The target is FliW, a flagellar assembly factor from Brevibacillus. The site in question joins a short helix and the loop after it to a loop and strand near the C terminus. The binder is an antibody Fv. All structures and binding effects described here are computed rather than measured, and may be mistaken.

Target sequence: MTEPVDRLKPLKVFFEEGLPGFHEYHFFQLQQPEPGSPYFVLTSLDNPSIELGAIDPFHFFPSYEFTLSEYDKDRMRIGEESSIIIVNIVTLHPDGLVTVNLKAPVVINLENRMAKQIILNEEKYPIRQPLFTVQSKVAQE

Starting design: VH: QVQLVQSGAEMKKPGASVKVSCKASGYTSTNLVIHWVRQAPGQGLEWMGWINVNIGRTNYAQKFQDWVTMTRDTSINTAYMELRLRSDDTAVYYCARQEGDGGEIYIADWGQGTLVTVSS VL: DIQMTQSPSFLSASVGDRVTITCRASQGILTYLAWYQQKPGKAPKLLIYAADKLERGVPSRFGGSGSGTEFTLTISSLQPEDFATYYCQQHYLGTATFGPGTKVEIK

Here is the predicted structure of the unmutated complex.
Amino acid sequence: MTEPVDRLKPLKVFFEEGLPGFHEYHFFQLQQPEPGSPYFVLTSLDNPSIELGAIDPFHFFPSYEFTLSEYDKDRMRIGEESSIIIVNIVTLHPDGLVTVNLKAPVVINLENRMAKQIILNEEKYPIRQPLFTVQSKVAQE
Amino acid sequence: QVQLVQSGAEMKKPGASVKVSCKASGYTSTNLVIHWVRQAPGQGLEWMGWINVNIGRTNYAQKFQDWVTMTRDTSINTAYMELRLRSDDTAVYYCARQEGDGGEIYIADWGQGTLVTVSS
Amino acid sequence: DIQMTQSPSFLSASVGDRVTITCRASQGILTYLAWYQQKPGKAPKLLIYAADKLERGVPSRFGGSGSGTEFTLTISSLQPEDFATYYCQQHYLGTATFGPGTKVEIK
């Protein structure tokens, strides 16, 4: 059962195998820049210069769904009464487009703070789902 | 075939509440997302919000944030919309099922509508 | 809130005419737009989703186009059964707003 994300205190989470693309970083802090909003930031506690934007996918894509494998449930100690949070990572592209990776949700067990980014094997969810455009094309560095 | 069957017409006074039901059947998706949309006589369509029946998540249009409550009963695949009525809330209230895979969002299946009449 | 407008509010056309209806959003909504047909006394019917994708069972004379803030519904050869009111609807960032509608009458 996913938790409502109305108000979430900053949460330290542990990625046992690291986050894909950042597999050497295991400890992150998840927080809402504005309380109750569907927007999140994951900040590496190992390297604080690493910040990843994320969203509550159920807010923006109400039909979003997936099944966790029995393997992932066992590794994360997720049972029928477990409280979990789902967030999906966003990417800002050079042209100002922000996309969300619907193919790879981040699953967080609130009870033990274990987290994992799951790669869905279904073909129905894209890696670069358009979300919005920002006007500023700040000089890329 | 997909069917959304709504509860019957209601006549109410200002200040009363109405609770309209919407029972869904015949769909093949594993989740059920229901939008509520109203239409005053002679007017256009007005979106009120949605509820995911499976997980209970809701999102209300800003206009209705303090008036409407959307609930569900997963055991009978039913969504409910409850509204505290004012004299200008006479309308047909529709439920409609969201469809869409892969991040696409659209409303394909509509209930028959429920007329709610508010008179002093 | 994203405001949606439609143009024209009303049109009268003959069978066989090409009909074009425009929908504008108050901000960019990418391609998160749908078109609906509503006949008197009936619930709306989906015609177009994702700006340009035709719903199953909808005649091919209906087409959609556009992105960002401006969108168009086209009926390439108007038929008697196309008498209806047409609504656009944005479904951007978890909300939905309908346009005010365009009523189409057959001459």

Binder residues carry the prefix H: (heavy chain) or L: (light chain) and are numbered sequentially along each chain, not by an antibody scheme. Unprefixed residues belong to the target. Each round alters the reference, the best design so far.

In round 1, H:W50→T within CDR-H2 is predicted to strongly disfavor binding. The tryptophan packs against H59 and P62, whereas threonine makes no lasting contact. H:N59 gains a hydrogen bond to the target's H59 backbone, but the small side chain probably cannot replace the broad indole surface. The reference is unchanged.

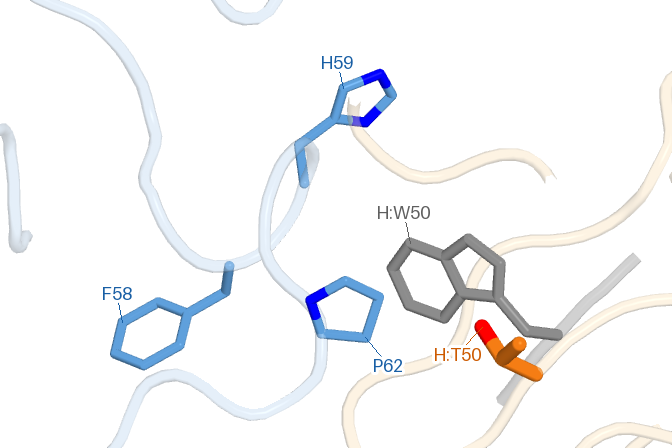
H:W50→T beside F58, H59 and P62, with the old side chain in gray, the new one in orange and target residues in blue. In every panel, a dashed line is a polar contact in that particular model; the text counts only contacts that most of the models share.

For H:D101→L in CDR-H3, tested in round 2, the predicted verdict is neutral. Aspartate only grazes K124, while leucine packs against it. Elsewhere L:L93 gains F61 and L:Y92 loses F132. The changes bring no clear net benefit, and leucine is not kept.

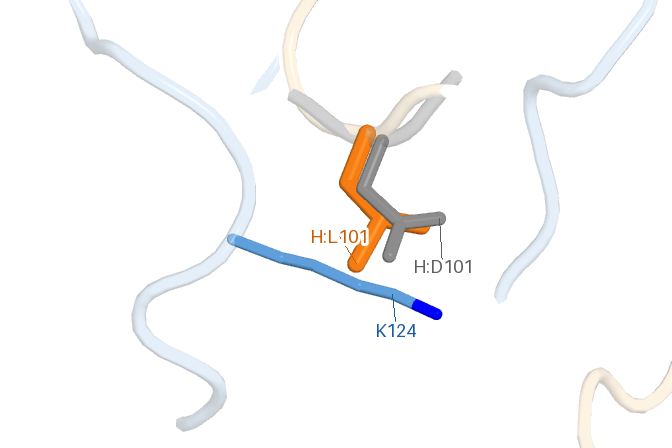
H:D101→L beside K124.

The round 3 binder, with H:D101→W and H:I105→L, is expected to grip about as tightly as the reference. Tryptophan spreads over S63, Y64 and Y125, but leucine loses the isoleucine's contact with F61, and the backbone hydrogen bond from H:G102 to K124 disappears. Gains and losses may cancel. Neither substitution is retained.

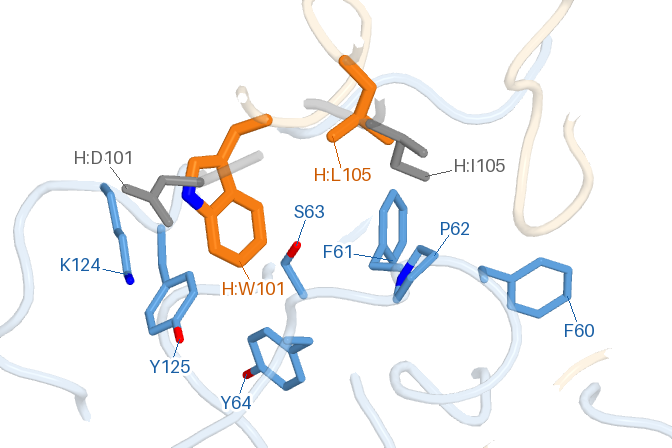
H:D101→W and H:I105→L near F61, S63, Y64 and Y125.

Round 4 places H:I55→R and H:G100→D in the reference and shifts predicted binding favorably. In CDR-H2, arginine packs on F58 as isoleucine did. In CDR-H3, aspartate brushes S63, K124 and Y125, where glycine had no stable contact, although H:G102 loses its bond to K124. A negative charge near that lysine may help, but the two effects cannot be separated. This design becomes the reference.

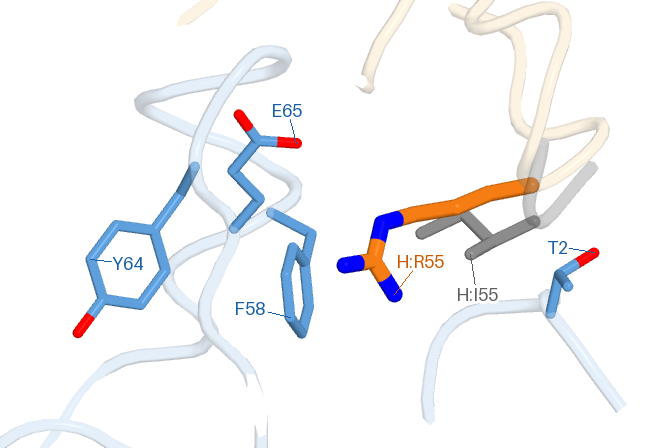
H:I55→R near T2 and F58.

In round 5, H:R57→I, L:Y32→N and L:L93→G are predicted to weaken binding greatly, and the complex cannot be modelled reliably. In the reference, H:R57 in CDR-H2 forms a salt bridge with D56, L:Y32 in CDR-L1 hydrogen-bonds to Q129 and the P130 backbone, and L:L93 in CDR-L3 packs on F60 and L131. Any of these supports could be the critical loss. All three original residues stay.

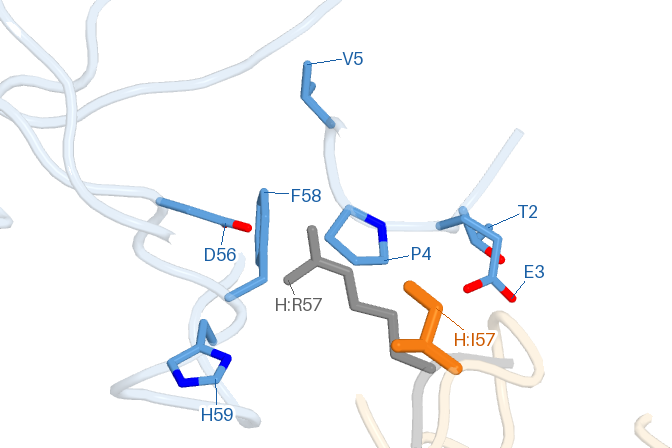
H:R57→I near D56, F58 and H59, with the variant laid onto the earlier design's pose.

Round 6 pairs H:R57→W with L:G94→L in CDR-L3, and the computed verdict is strongly unfavorable. Tryptophan gives up the D56 salt bridge and lies against G36, S37, P38 and H59. Leucine packs on F60 and L131, where glycine only skimmed H59 and F60. The binder shifts, and H:N31 loses contacts with E65, suggesting that the added bulk displaces the interface. The pair is discarded.

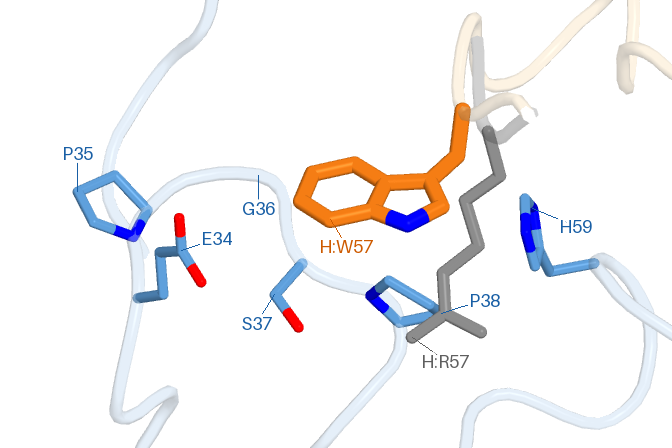
H:R57→W near G36, S37, P38 and H59, with the old binder laid onto the new pose.

With H:R57→K and L:G94→T, the round 7 binder is expected to grip less tightly. Lysine keeps the positive charge but packs on H59 instead of pairing with D56, while threonine rests on H59 and F60. H:I105 also loses F61. Arginine's longer reach and forked tip may suit D56 better, though the threonine could share the blame. The reference stands.

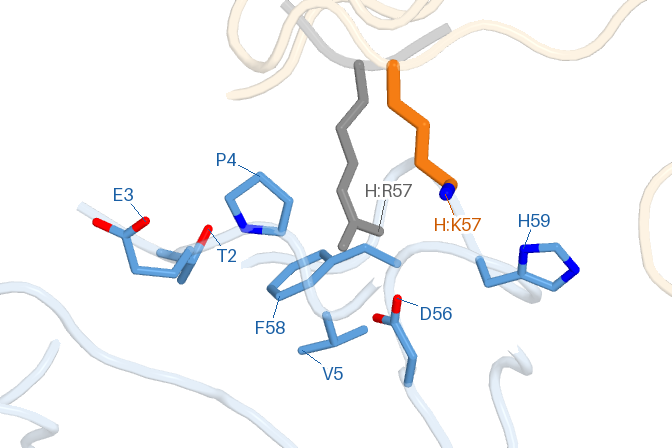
H:R57→K near D56 and H59.

Round 8 introduces H:D100→H, L:L93→N and L:G94→S, and predicted binding falls sharply. Histidine packs on F61 and Y125 and hydrogen-bonds to Q129, and serine bonds to the H59 backbone. Asparagine keeps F60 but loses L131. Removing the negative charge or placing an amide on a nonpolar patch may outweigh the new bonds. None of these substitutions is kept.

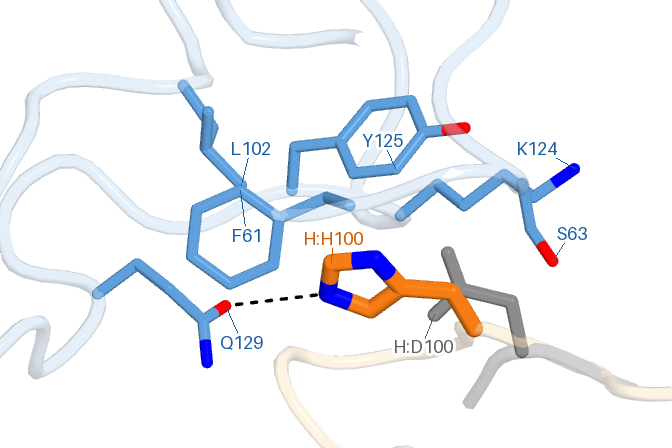
H:D100→H near F61, Y125 and Q129.

In round 9, H:G103→E within CDR-H3 strongly disfavors binding in the prediction. The glycine backbone hydrogen-bonds to Q129, whereas glutamate loses that bond and packs on P126. Glycine probably permits a close approach or loop shape that glutamate cannot match, and it remains in place.

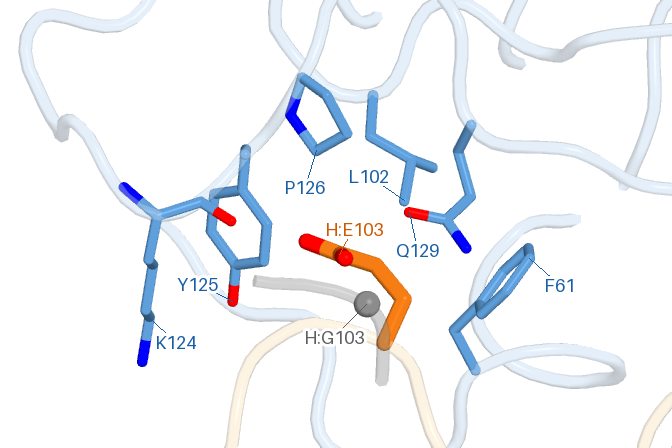
H:G103→E near P126 and Q129.

For round 10, H:Q98→N in CDR-H3, the predicted verdict is favorable. Glutamine hydrogen-bonds to S63, and asparagine does so through both its side chain and its backbone. In CDR-H1, H:N31 now packs on S63 and H:S29 bonds to E65. An amide shorter by one methylene seems to let the heavy chain settle closer. This variant is the new reference.

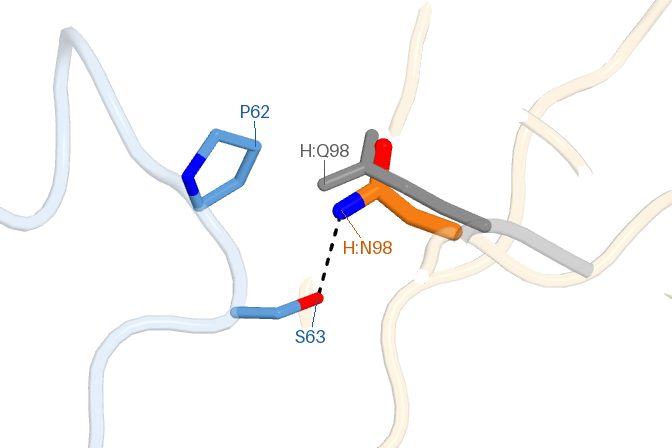
H:Q98→N beside P62 and S63.

The round 11 form, carrying H:E104→I, H:I105→Q and L:Y92→A, is expected to grip more tightly. H:104 merely grazes Q129 before and after. Glutamine preserves the packing on F61, extends it to P62 and hydrogen-bonds to the S63 backbone, while H:D100 gains a bond to Y125. In CDR-L3, alanine gives up the tyrosine's bond to the L131 backbone and its packing on F132. The richer heavy-chain network plausibly outweighs that loss, but no substitution can be credited alone. All three enter the reference.

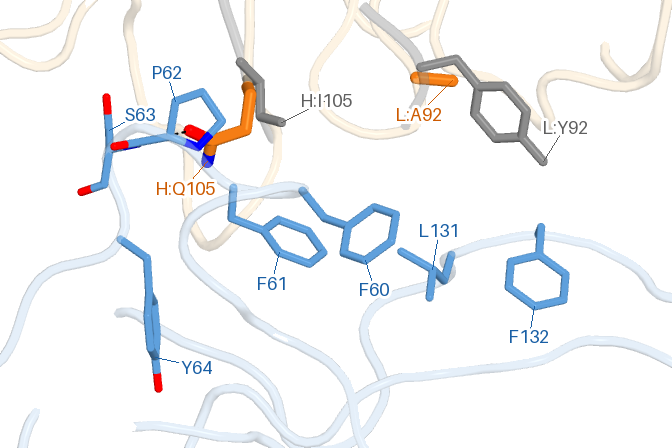
H:I105→Q and L:Y92→A near F61, P62, S63, L131 and F132.

Round 12 places H:V33→F and H:R55→W in the reference, shifting predicted binding far in the unfavorable direction. No dependable model of the complex emerges. The valine, in CDR-H1, fits against P62 and S63, and the arginine by now bonds to T2 as well as packing on F58. Either aromatic replacement may be too bulky, and neither is adopted.

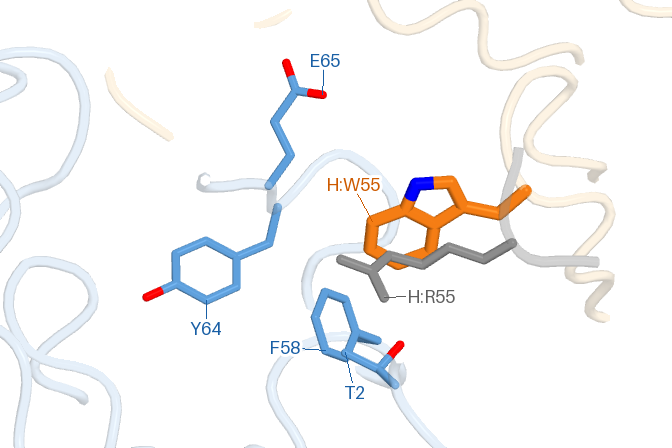
H:R55→W near T2 and F58.

In round 13, H:G102→D and L:L93→I are predicted to disfavor binding. Aspartate packs on K124, where glycine lightly touched K124, Y125, P126 and Q129. Isoleucine retains F60 but loses leucine's contacts with L131 and F132, suggesting that shape matters here as well as hydrophobicity. The aspartate may also contribute, and the reference is retained.

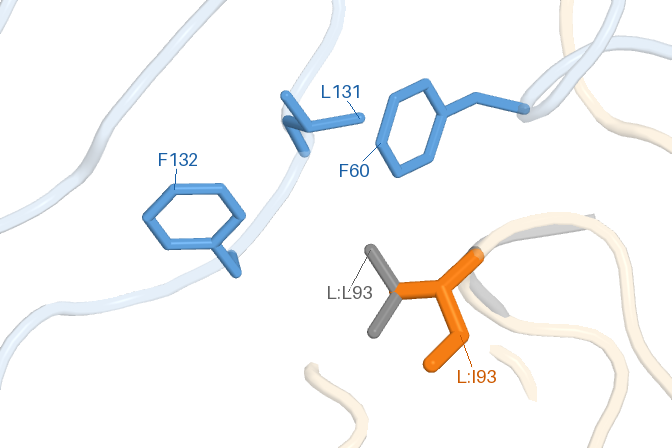
L:L93→I beside F60, L131 and F132.

Round 14 combines H:D100→L, H:Q105→H and L:G94→P. The computed verdict is strongly unfavorable, and the binder's placement is uncertain. Leucine cannot make the aspartate's hydrogen bond to Y125, and histidine may fit poorly where glutamine meets F61, P62 and S63. Proline lacks an amide hydrogen and restricts the backbone, which could disrupt the main-chain bond between L:G94 and F60. The variant is set aside.

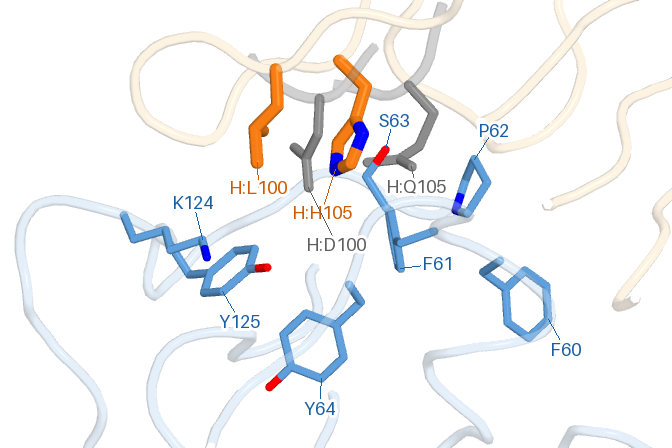
H:Q105→H and H:D100→L near F61, P62, S63, K124 and Y125.

With H:D100→Q and H:Q105→N, the round 15 binder is expected to grip far less tightly. The new H:Q100 touches S63 but loses K124 and Y125. H:N105 keeps P62 but loses F61 and the S63 backbone bond, and L:G94 loses its bond to F60. Polarity alone appears insufficient without the matching length or charge. The reference does not change.

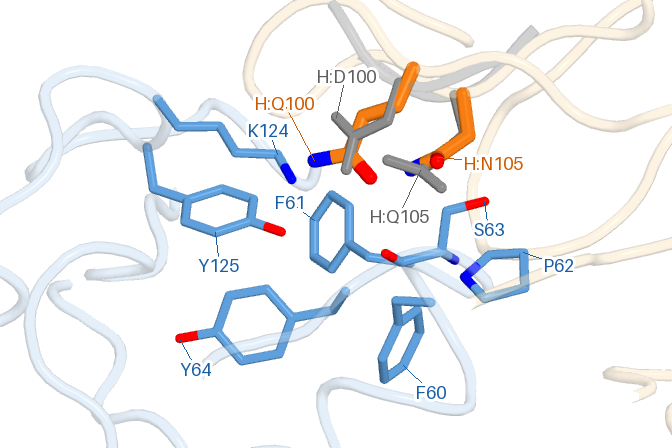
H:D100→Q and H:Q105→N near F61, P62, S63, K124 and Y125.

Round 16 introduces H:V33→S and H:Q105→L, which lower predicted binding substantially. Serine hydrogen-bonds to S63 but gives up valine's packing on P62 and S63. Leucine keeps only F61, and H:D100 loses its hold on S63 and Y125. Both substitutions uncover P62, a possible shared cause, and neither is carried forward.

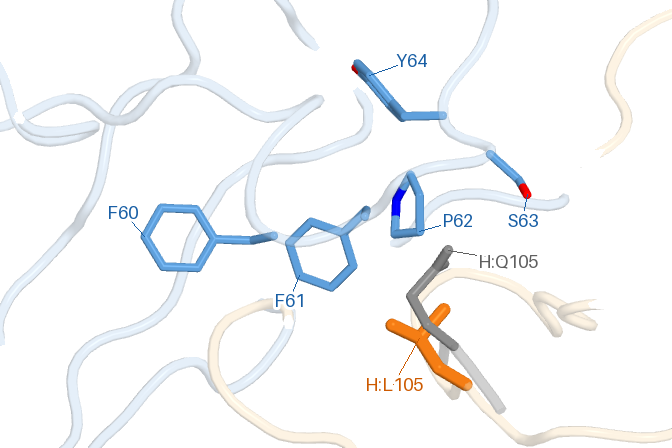
H:Q105→L near F61, P62 and S63.

The best design overall is that of round 11, with H:I55→R, H:Q98→N, H:G100→D, H:E104→I, H:I105→Q and L:Y92→A. Its interface is modelled with confidence, and its predicted binding is far better than that of the starting design.

Final design: VH: QVQLVQSGAEMKKPGASVKVSCKASGYTSTNLVIHWVRQAPGQGLEWMGWINVNRGRTNYAQKFQDWVTMTRDTSINTAYMELRLRSDDTAVYYCARNEDDGGIQYIADWGQGTLVTVSS VL: DIQMTQSPSFLSASVGDRVTITCRASQGILTYLAWYQQKPGKAPKLLIYAADKLERGVPSRFGGSGSGTEFTLTISSLQPEDFATYYCQQHALGTATFGPGTKVEIK

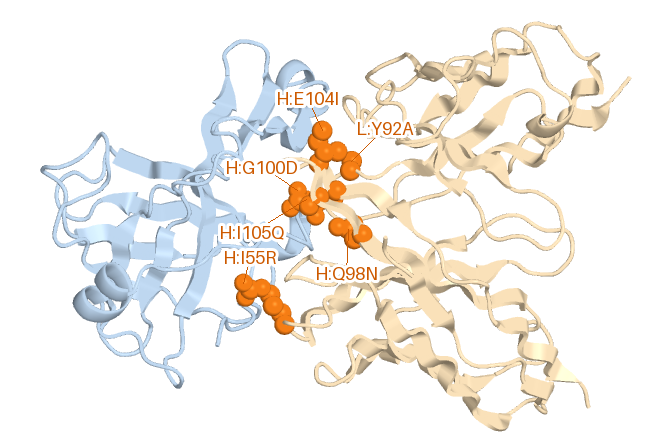
The whole final complex, with the target in pale blue, the binder in pale orange and side chains that differ from the start as orange spheres.

The predictions favor a binder that covers P62 and meets the neighboring polar groups with side chains of well-matched length. H:W50 supplies a broad aromatic face and H:V33 a compact nonpolar one. H:N31, H:N52, H:N98 and H:Q105 provide amides that hydrogen-bond along P62 to E65, with the glutamine also packing on F61. On the flanks, the favored design has arginine at H:57 for D56, arginine at H:55 for T2 and F58, and aspartate at H:100 for K124 and Y125. The light chain covers F60, L131 and F132 with L:L93, assisted on the strand by L:L30, and reaches Q129 and P130 with L:Y32.

The clearest changes to avoid, each tested alone, are shrinking H:W50 to threonine and replacing H:G103 with glutamate. Evidence from combined substitutions also argues for keeping H:V33, H:R57, H:D100, H:Q105, L:L93 and L:G94. Extra hydrophobic surface at H:101 appears tolerated but unrewarded, so new contacts are not in themselves a sign of better predicted binding.